A helical minibinder against a bacterial BolA-like protein

The starting design is a 91-residue minibinder that rests mainly its second and third helices against the target, a bacterial BolA-like protein.

Target sequence: MSLYSEIIDSLNKSIDPENIFLENESAMHNVPPDSETHFKLVIVADDFIGMSKLNRHKVIYKTLSEIMKKIHALSIQAFTKDEYKSNPIILNSPDCSKKHP

Starting design: SLLKAMLAGLSKAEKKKGFQEDLEDAIFLFRDMVKMAKPRKDPAIRLEIVRQLAVQFADELRDLGDNYGLDPTAAMREFQKVVREAFRAVQ

Here is the predicted structure of the unmutated complex.
Amino acid sequence: MSLYSEIIDSLNKSIDPENIFLENESAMHNVPPDSETHFKLVIVADDFIGMSKLNRHKVIYKTLSEIMKKIHALSIQAFTKDEYKSNPIILNSPDCSKKHP
Amino acid sequence: SLLKAMLAGLSKAEKKKGFQEDLEDAIFLFRDMVKMAKPRKDPAIRLEIVRQLAVQFADELRDLGDNYGLDPTAAMREFQKVVREAFRAVQ
């Protein structure tokens, strides 16, 4: 089973998400073809209501703890349904690399 | 956000205490996640993992300050020391 599939399955088991968007961004980095090392996760779940973004990250890290040992990076954006409705553009931002001013 | 509205009802002392507790949790989690880098044989991979974690946690600490309505500057300085320690630890 691919790490992509493992991430999706683990999140669905532990969190009741409305939406999951997961992108393998490894091709943007210097890694072998078909690598699964860099992922961008956008997850929408009302399980996150009442949680800080830090606590949402903590829940996701715990859920994916074994997978985190196998990858180099996981960029996480975790929203409630209401937060997601307020920021739909975040899902359409494919550029995960940042340059500081 | 709903969280920011919920926290707005706290006293100044309660906000400061809650922020400090969440900062300590963030640093603990950061250090725990840095441990993922140590078994990796390639030093460039170890440094990349720490760098990515540092960026993500810096963003989360800024969000934490915003949620509590507190200036995160002192917390960011503390976190920067933790990040420097982490880079040394994975060299």

Along binder helix 2, Ala26, Leu29, Met33 and Met36 meet target Leu54, Lys58, Tyr61 and Met68, respectively. Helix 3 runs from target His72 and Ala73 to His57 and Lys53. Between these helices, binder Arg40 hydrogen-bonds to the target loop around His72, while Leu3 of helix 1 touches target Met51 and Ser52. All structures and binding effects here are computed predictions, not experimental findings. Each mutant is built on the running best, initially the starting design.

1. Pro39Arg replaces a binder loop proline that has no steady target contact. Predicted affinity decreases relative to the running best, and the edit is dropped. The mutant has no reliable pose; losing proline's rigidity may loosen the loop.

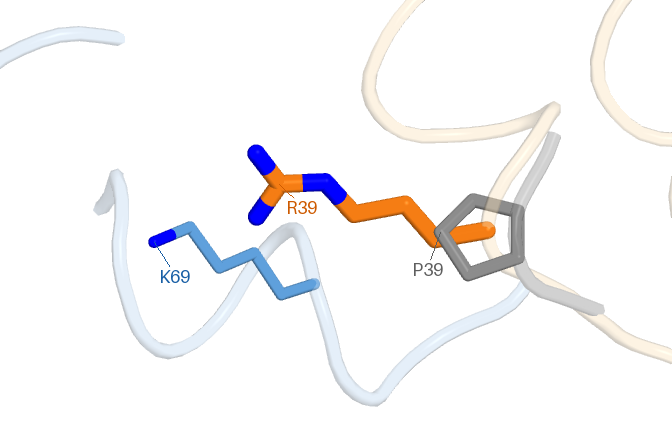
Pro39Arg overlaid on the earlier pose near target Lys69, with the old side chain gray, the new one orange and the target residue blue. Only one of the repeated predictions is pictured each time, with dashes for its possible hydrogen bonds; the text follows the consensus of the predictions, so the two can differ.

2. Asp32Trp changes a helix 2 aspartate that makes no lasting contact. Predicted affinity goes up, and this mutant becomes the running best. The tryptophan lies against target Ser65, so its large ring probably covers surface the short aspartate could not reach.

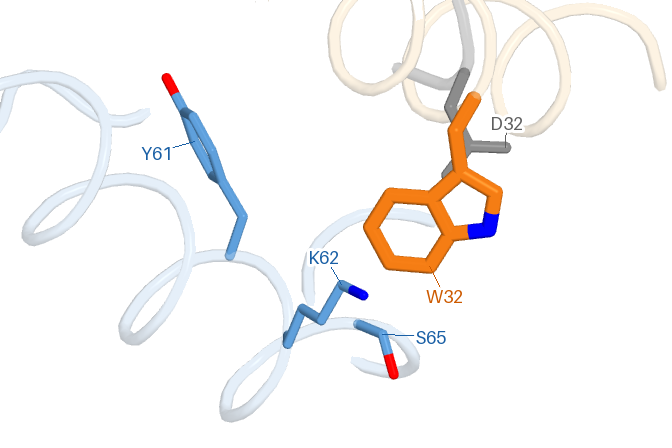
Asp32Trp with target Tyr61, Lys62 and Ser65.

3. Glu60Tyr alters a helix 3 glutamate that touches target Lys53, Leu54 and His57 and hydrogen-bonds to that histidine. Of the two designs, the running best is predicted to bind far better. The mutant cannot be placed confidently, perhaps because this arrangement of the interface leaves little room for a ring.

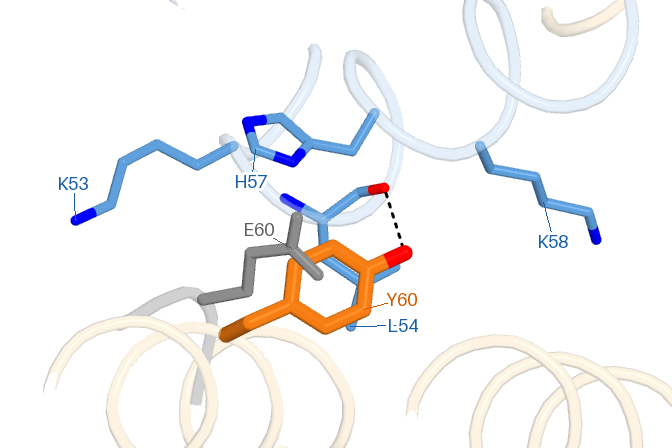
Glu60Tyr with target Lys53, Leu54, His57 and Lys58.

4. Pro39Arg returns, now alongside Trp32, with the proline still lacking a steady partner. Modelled binding trails the running best by a wide margin. Again no dependable pose emerges, consistent with a loop that needs stiffness or tolerates extra positive charge poorly.

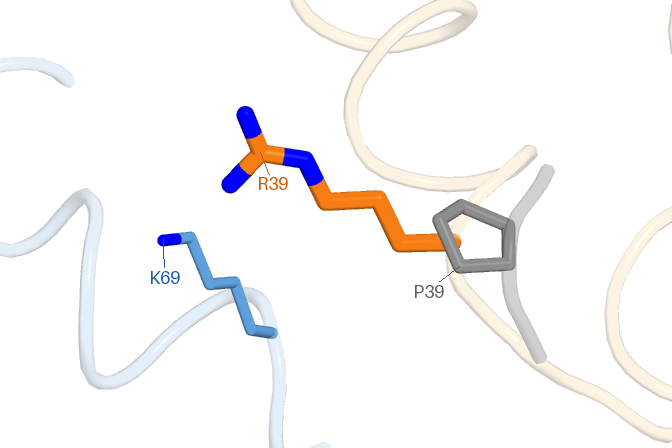
Pro39Arg with target Lys69.

5. Arg40Asp reverses the charge of a loop residue that hydrogen-bonds to the backbone of target Lys69 and Ile71. Relative to the running best, the edit is predicted to favor complex formation strongly, and it is carried forward. The pose shifts, and Asp40 hydrogen-bonds to target His38 and His72. Binder Asp25 gains target Lys58, and binder Trp32 trades target Ser65 for a hydrogen bond to Tyr61, although binder Met33 loses some packing. A carboxylate suits histidine donors, but the repositioning probably contributes too.

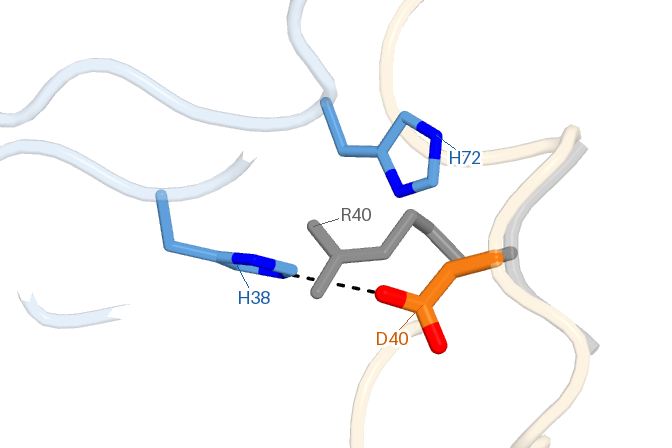
Arg40Asp with target His38 and His72, the old binder overlaid on the new pose.

6. Asp25Asn neutralizes the helix 2 aspartate that forms a salt bridge with target Lys58. Computed affinity falls sharply against the running best, and no convincing pose remains. Because asparagine is nearly the same size, the lost charge is the likely cause.

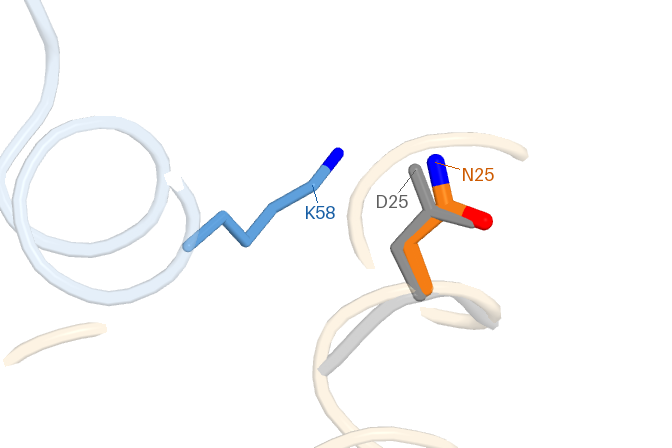
Asp25Asn overlaid on the earlier pose beside target Lys58.

7. Asn67Met lengthens a helix 3 residue that only grazes target Ser52. Predicted affinity goes down. Methionine settles against Ser52, and binder Gln56 gains a hydrogen bond to target His57. However, binder Leu29 leaves target Lys58 and binder Trp32 loses its bond to target Tyr61, which may outweigh the gains.

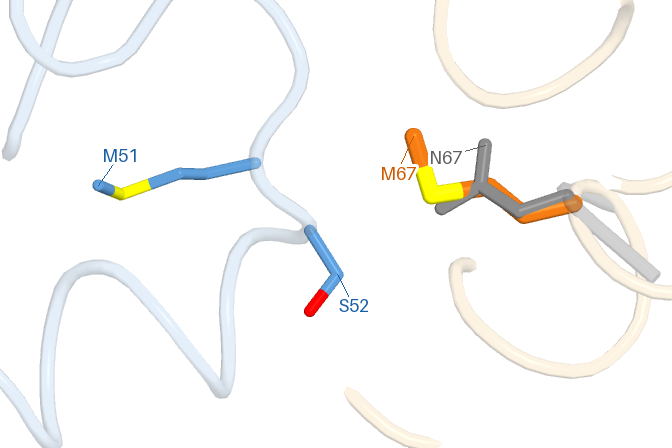
Asn67Met with target Met51 and Ser52.

8. Asp40Asn puts an amide in place of the carboxylate bonded to target His38 and His72. Between mutant and running best, the prediction heavily favors the running best. The mutant finds no trustworthy pose. Asparagine can still hydrogen-bond, so the histidines seem to want the negative charge or both acceptor oxygens.

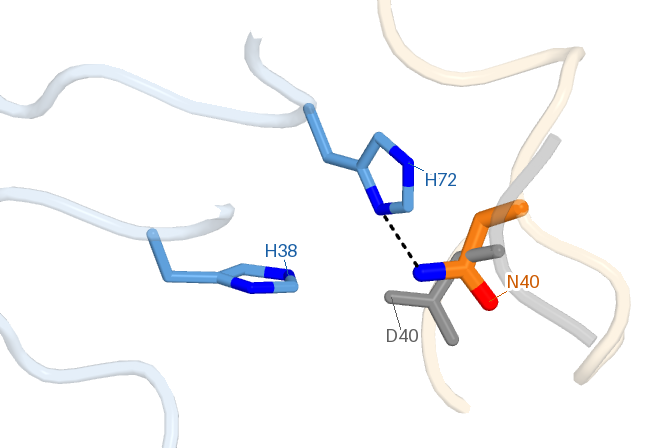
Asp40Asn with target His38 and His72.

9. Leu29Trp enlarges a helix 2 leucine nestled among target His57, Lys58 and Tyr61. Predicted binding falls far behind that of the running best. No clear placement results, and the indole is plausibly too bulky for a space that leucine already fills.

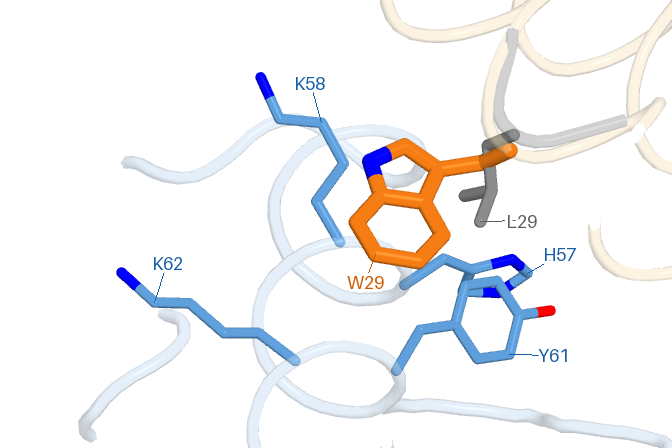
Leu29Trp with target His57, Lys58, Tyr61 and Lys62.

10. Asn67Ser shortens the asparagine that brushes target Ser52. Compared with the running best, the edit is expected to disfavor complex formation greatly. Serine holds no steady contact, binder Leu29 and Met33 lose target His57, and binder Trp32 loses its bond to target Tyr61. As with methionine, helix 2 seems disturbed, though so light a local contact hardly explains the size of the effect.

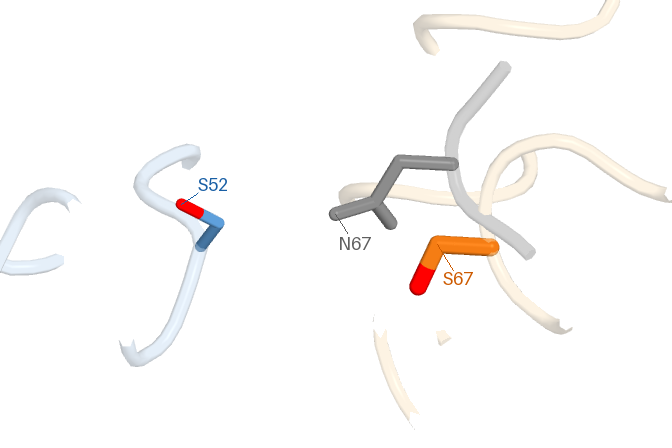
Asn67Ser with target Ser52.

11. Gln56Ile replaces a helix 3 glutamine that hydrogen-bonds to the backbone of target Ile76. Predicted affinity decreases steeply from the running best. The pose becomes uncertain; isoleucine cannot make that bond, and its branching near the backbone may fit poorly.

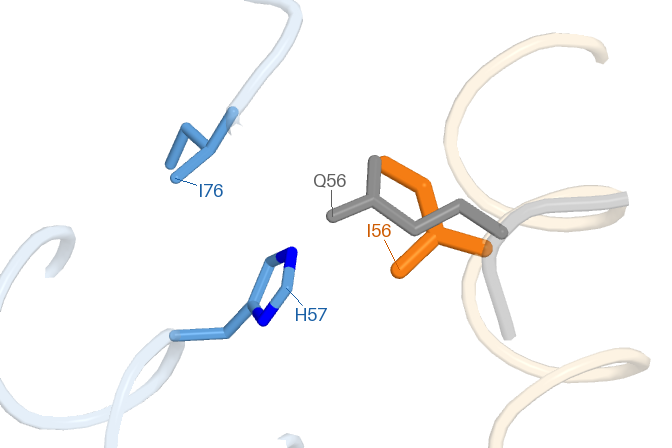
Gln56Ile with target His57 and Ile76.

12. Asp40Arg + Ile49Thr changes both the partner of target His38 and His72 and a helix 3 isoleucine resting on target Ala73. Computed affinity is far down. The pose shifts, neither new residue holds a contact, and binder Met36 loses target Met68 and Ile71. Earlier results at position 40 implicate the lost aspartate, but threonine's share cannot be separated.

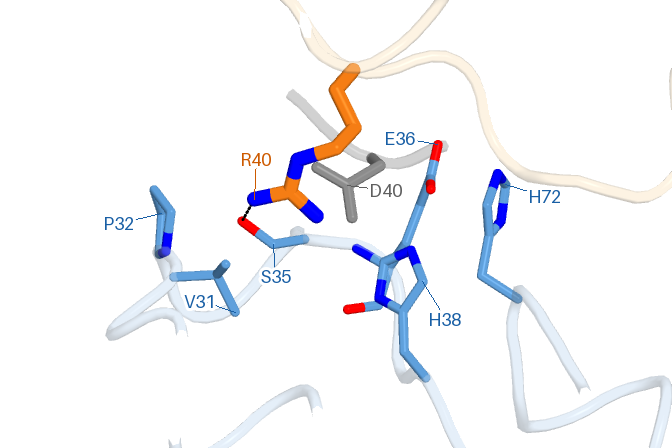
Asp40Arg with nearby target residues, including Glu36, His38 and His72.

13. Glu60Ile removes the glutamate that lies against target Lys53, Leu54 and His57 and bonds to the last. Neither design is predicted to be the clearly better binder, so the running best stays. Isoleucine touches the same residues without the hydrogen bond, while helix 2 exchanges some contacts. Packing may matter more here than charge.

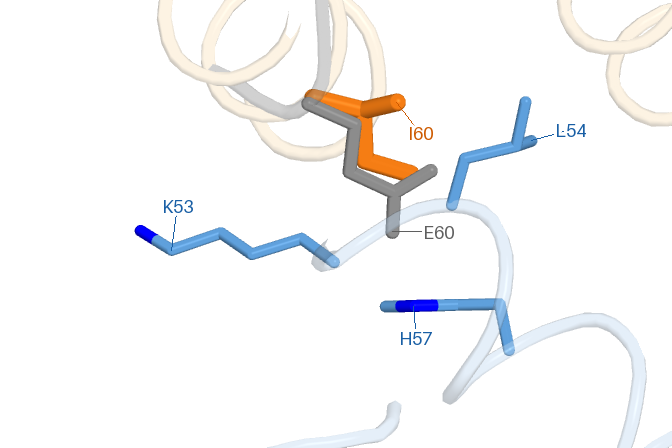
Glu60Ile with target Lys53, Leu54 and His57.

14. Trp32Ala + Glu60Tyr replaces the tryptophan that touches and hydrogen-bonds to target Tyr61, along with that same glutamate. Modelled binding surpasses that of the running best, and both edits are kept. Ala32 still touches Tyr61, now joined by binder Met33, and Tyr60 retains the glutamate's packing and its bond to target His57. Tyrosine fared badly in mutant 3, so the shifted pose or the smaller residue 32 may accommodate it. Neither edit can be credited alone.

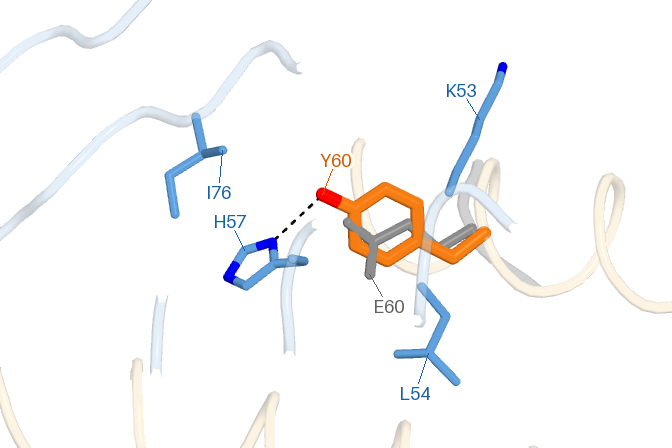
Glu60Tyr with target Lys53, Leu54, His57 and Ile76.

15. Arg51Trp swaps a helix 3 arginine with no persistent target contact. The edit is predicted to leave complex formation about unchanged and is not kept. Tryptophan also finds no partner, suggesting that this position lies outside the interface.

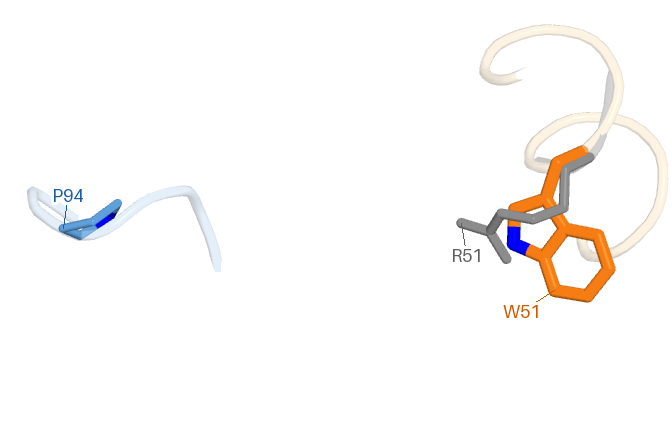
Arg51Trp with target Pro94.

16. Arg51Thr puts a small polar residue in place of the same unengaged arginine. Predicted affinity is maintained, and the running best stands. Threonine makes no steady contact either, so size and charge appear to matter little here.

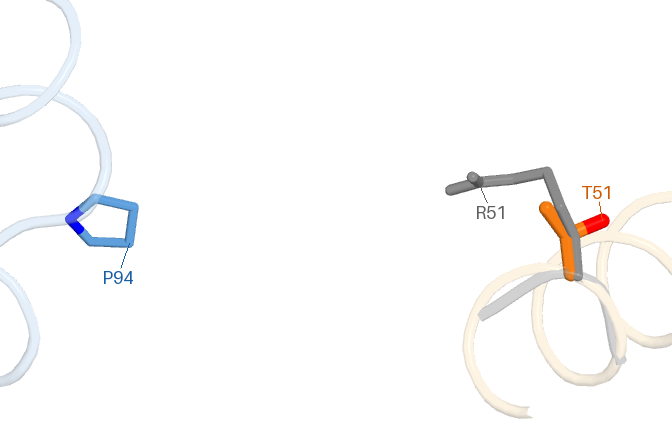
Arg51Thr with target Pro94.

17. Ile45Val + Gln56Met trims a helix 3 isoleucine touching target His29 and replaces the glutamine bonded to target Ile76. Computed affinity is flat, and neither edit is retained. Val45 meets target His29 and His38, Met56 lies against target His57 and Ile76, and helix 2 gives up some packing on target Lys58 and Tyr61. New packing may offset the losses. Position 56 can apparently do without its hydrogen bond in this setting, which points to shape as isoleucine's problem there.

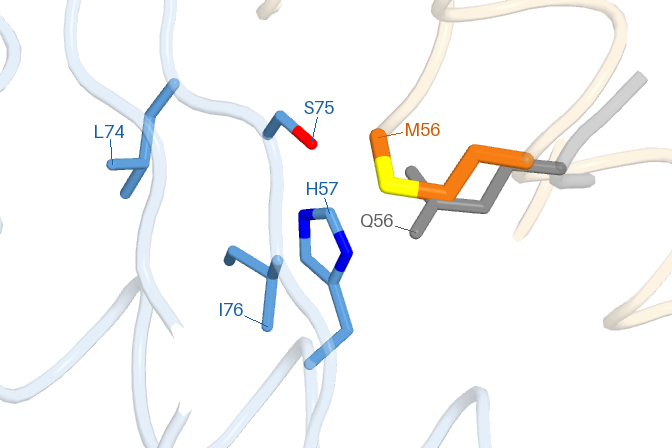
Gln56Met with target His57, Leu74, Ser75 and Ile76.

18. Asp25Gln + Met33Trp alters the salt-bridge partner of target Lys58 and a methionine lying on target Tyr61. Of the two designs, the running best is by far the better predicted binder. The mutant has no well-defined pose. Losing the charge could suffice, as Asp25Asn suggests, so tryptophan's own effect is unknown.

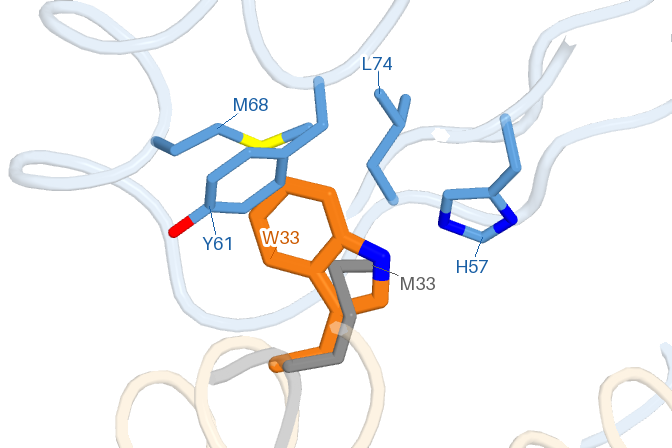
Met33Trp overlaid on the earlier pose with target His57, Tyr61, Met68 and Leu74.

19. Gln52Glu adds a charge to a helix 3 residue touching target Pro94. Predicted binding resembles that of the running best, which stays. Glutamate loses the contact, suggesting that it contributes little.

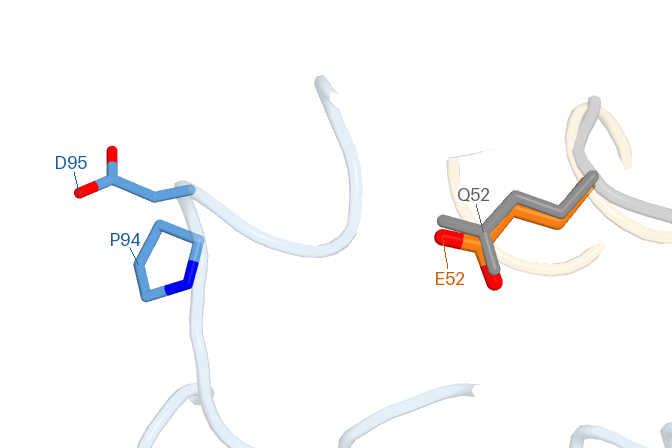
Gln52Glu with target Pro94 and Asp95.

The best design overall is mutant 14, which differs from the start by Asp32Ala + Arg40Asp + Glu60Tyr. It is predicted to bind far better than the starting design, with a confidently modelled interface.

Final design: SLLKAMLAGLSKAEKKKGFQEDLEDAIFLFRAMVKMAKPDKDPAIRLEIVRQLAVQFADYLRDLGDNYGLDPTAAMREFQKVVREAFRAVQ

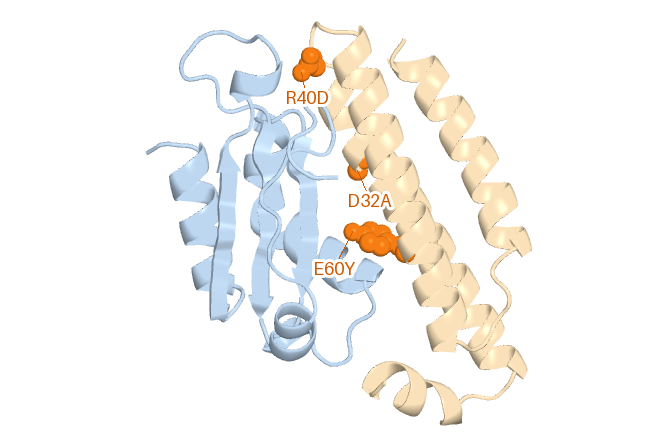
The final complex, with the target pale blue, the binder pale orange and the side chains that differ from the start as orange spheres.

The predictions favor a binder with two acidic anchors: Asp40 for target His38 and His72, and Asp25 for target Lys58. Even asparagine substitutes poorly at either. Between them, the favored design lays moderately sized hydrophobic side chains on the target, with binder Leu29 and Met33 around target Tyr61 and binder Met36 against target Met68 and Ile71. At binder position 32, tryptophan improves on aspartate, and alanine serves when paired with Tyr60.

On helix 3, the predictions favor a residue 60 that covers target Lys53, Leu54 and His57, with tyrosine's fit depending on its surroundings. Position 56 seems to prefer a long side chain without branching near the backbone, whereas positions 51 and 52 tolerate the changes tried. The changes to avoid in the binder are neutralizing either anchor, arginine at 39 or 40, tryptophan at 29, isoleucine at 56, and methionine or serine in place of Asn67.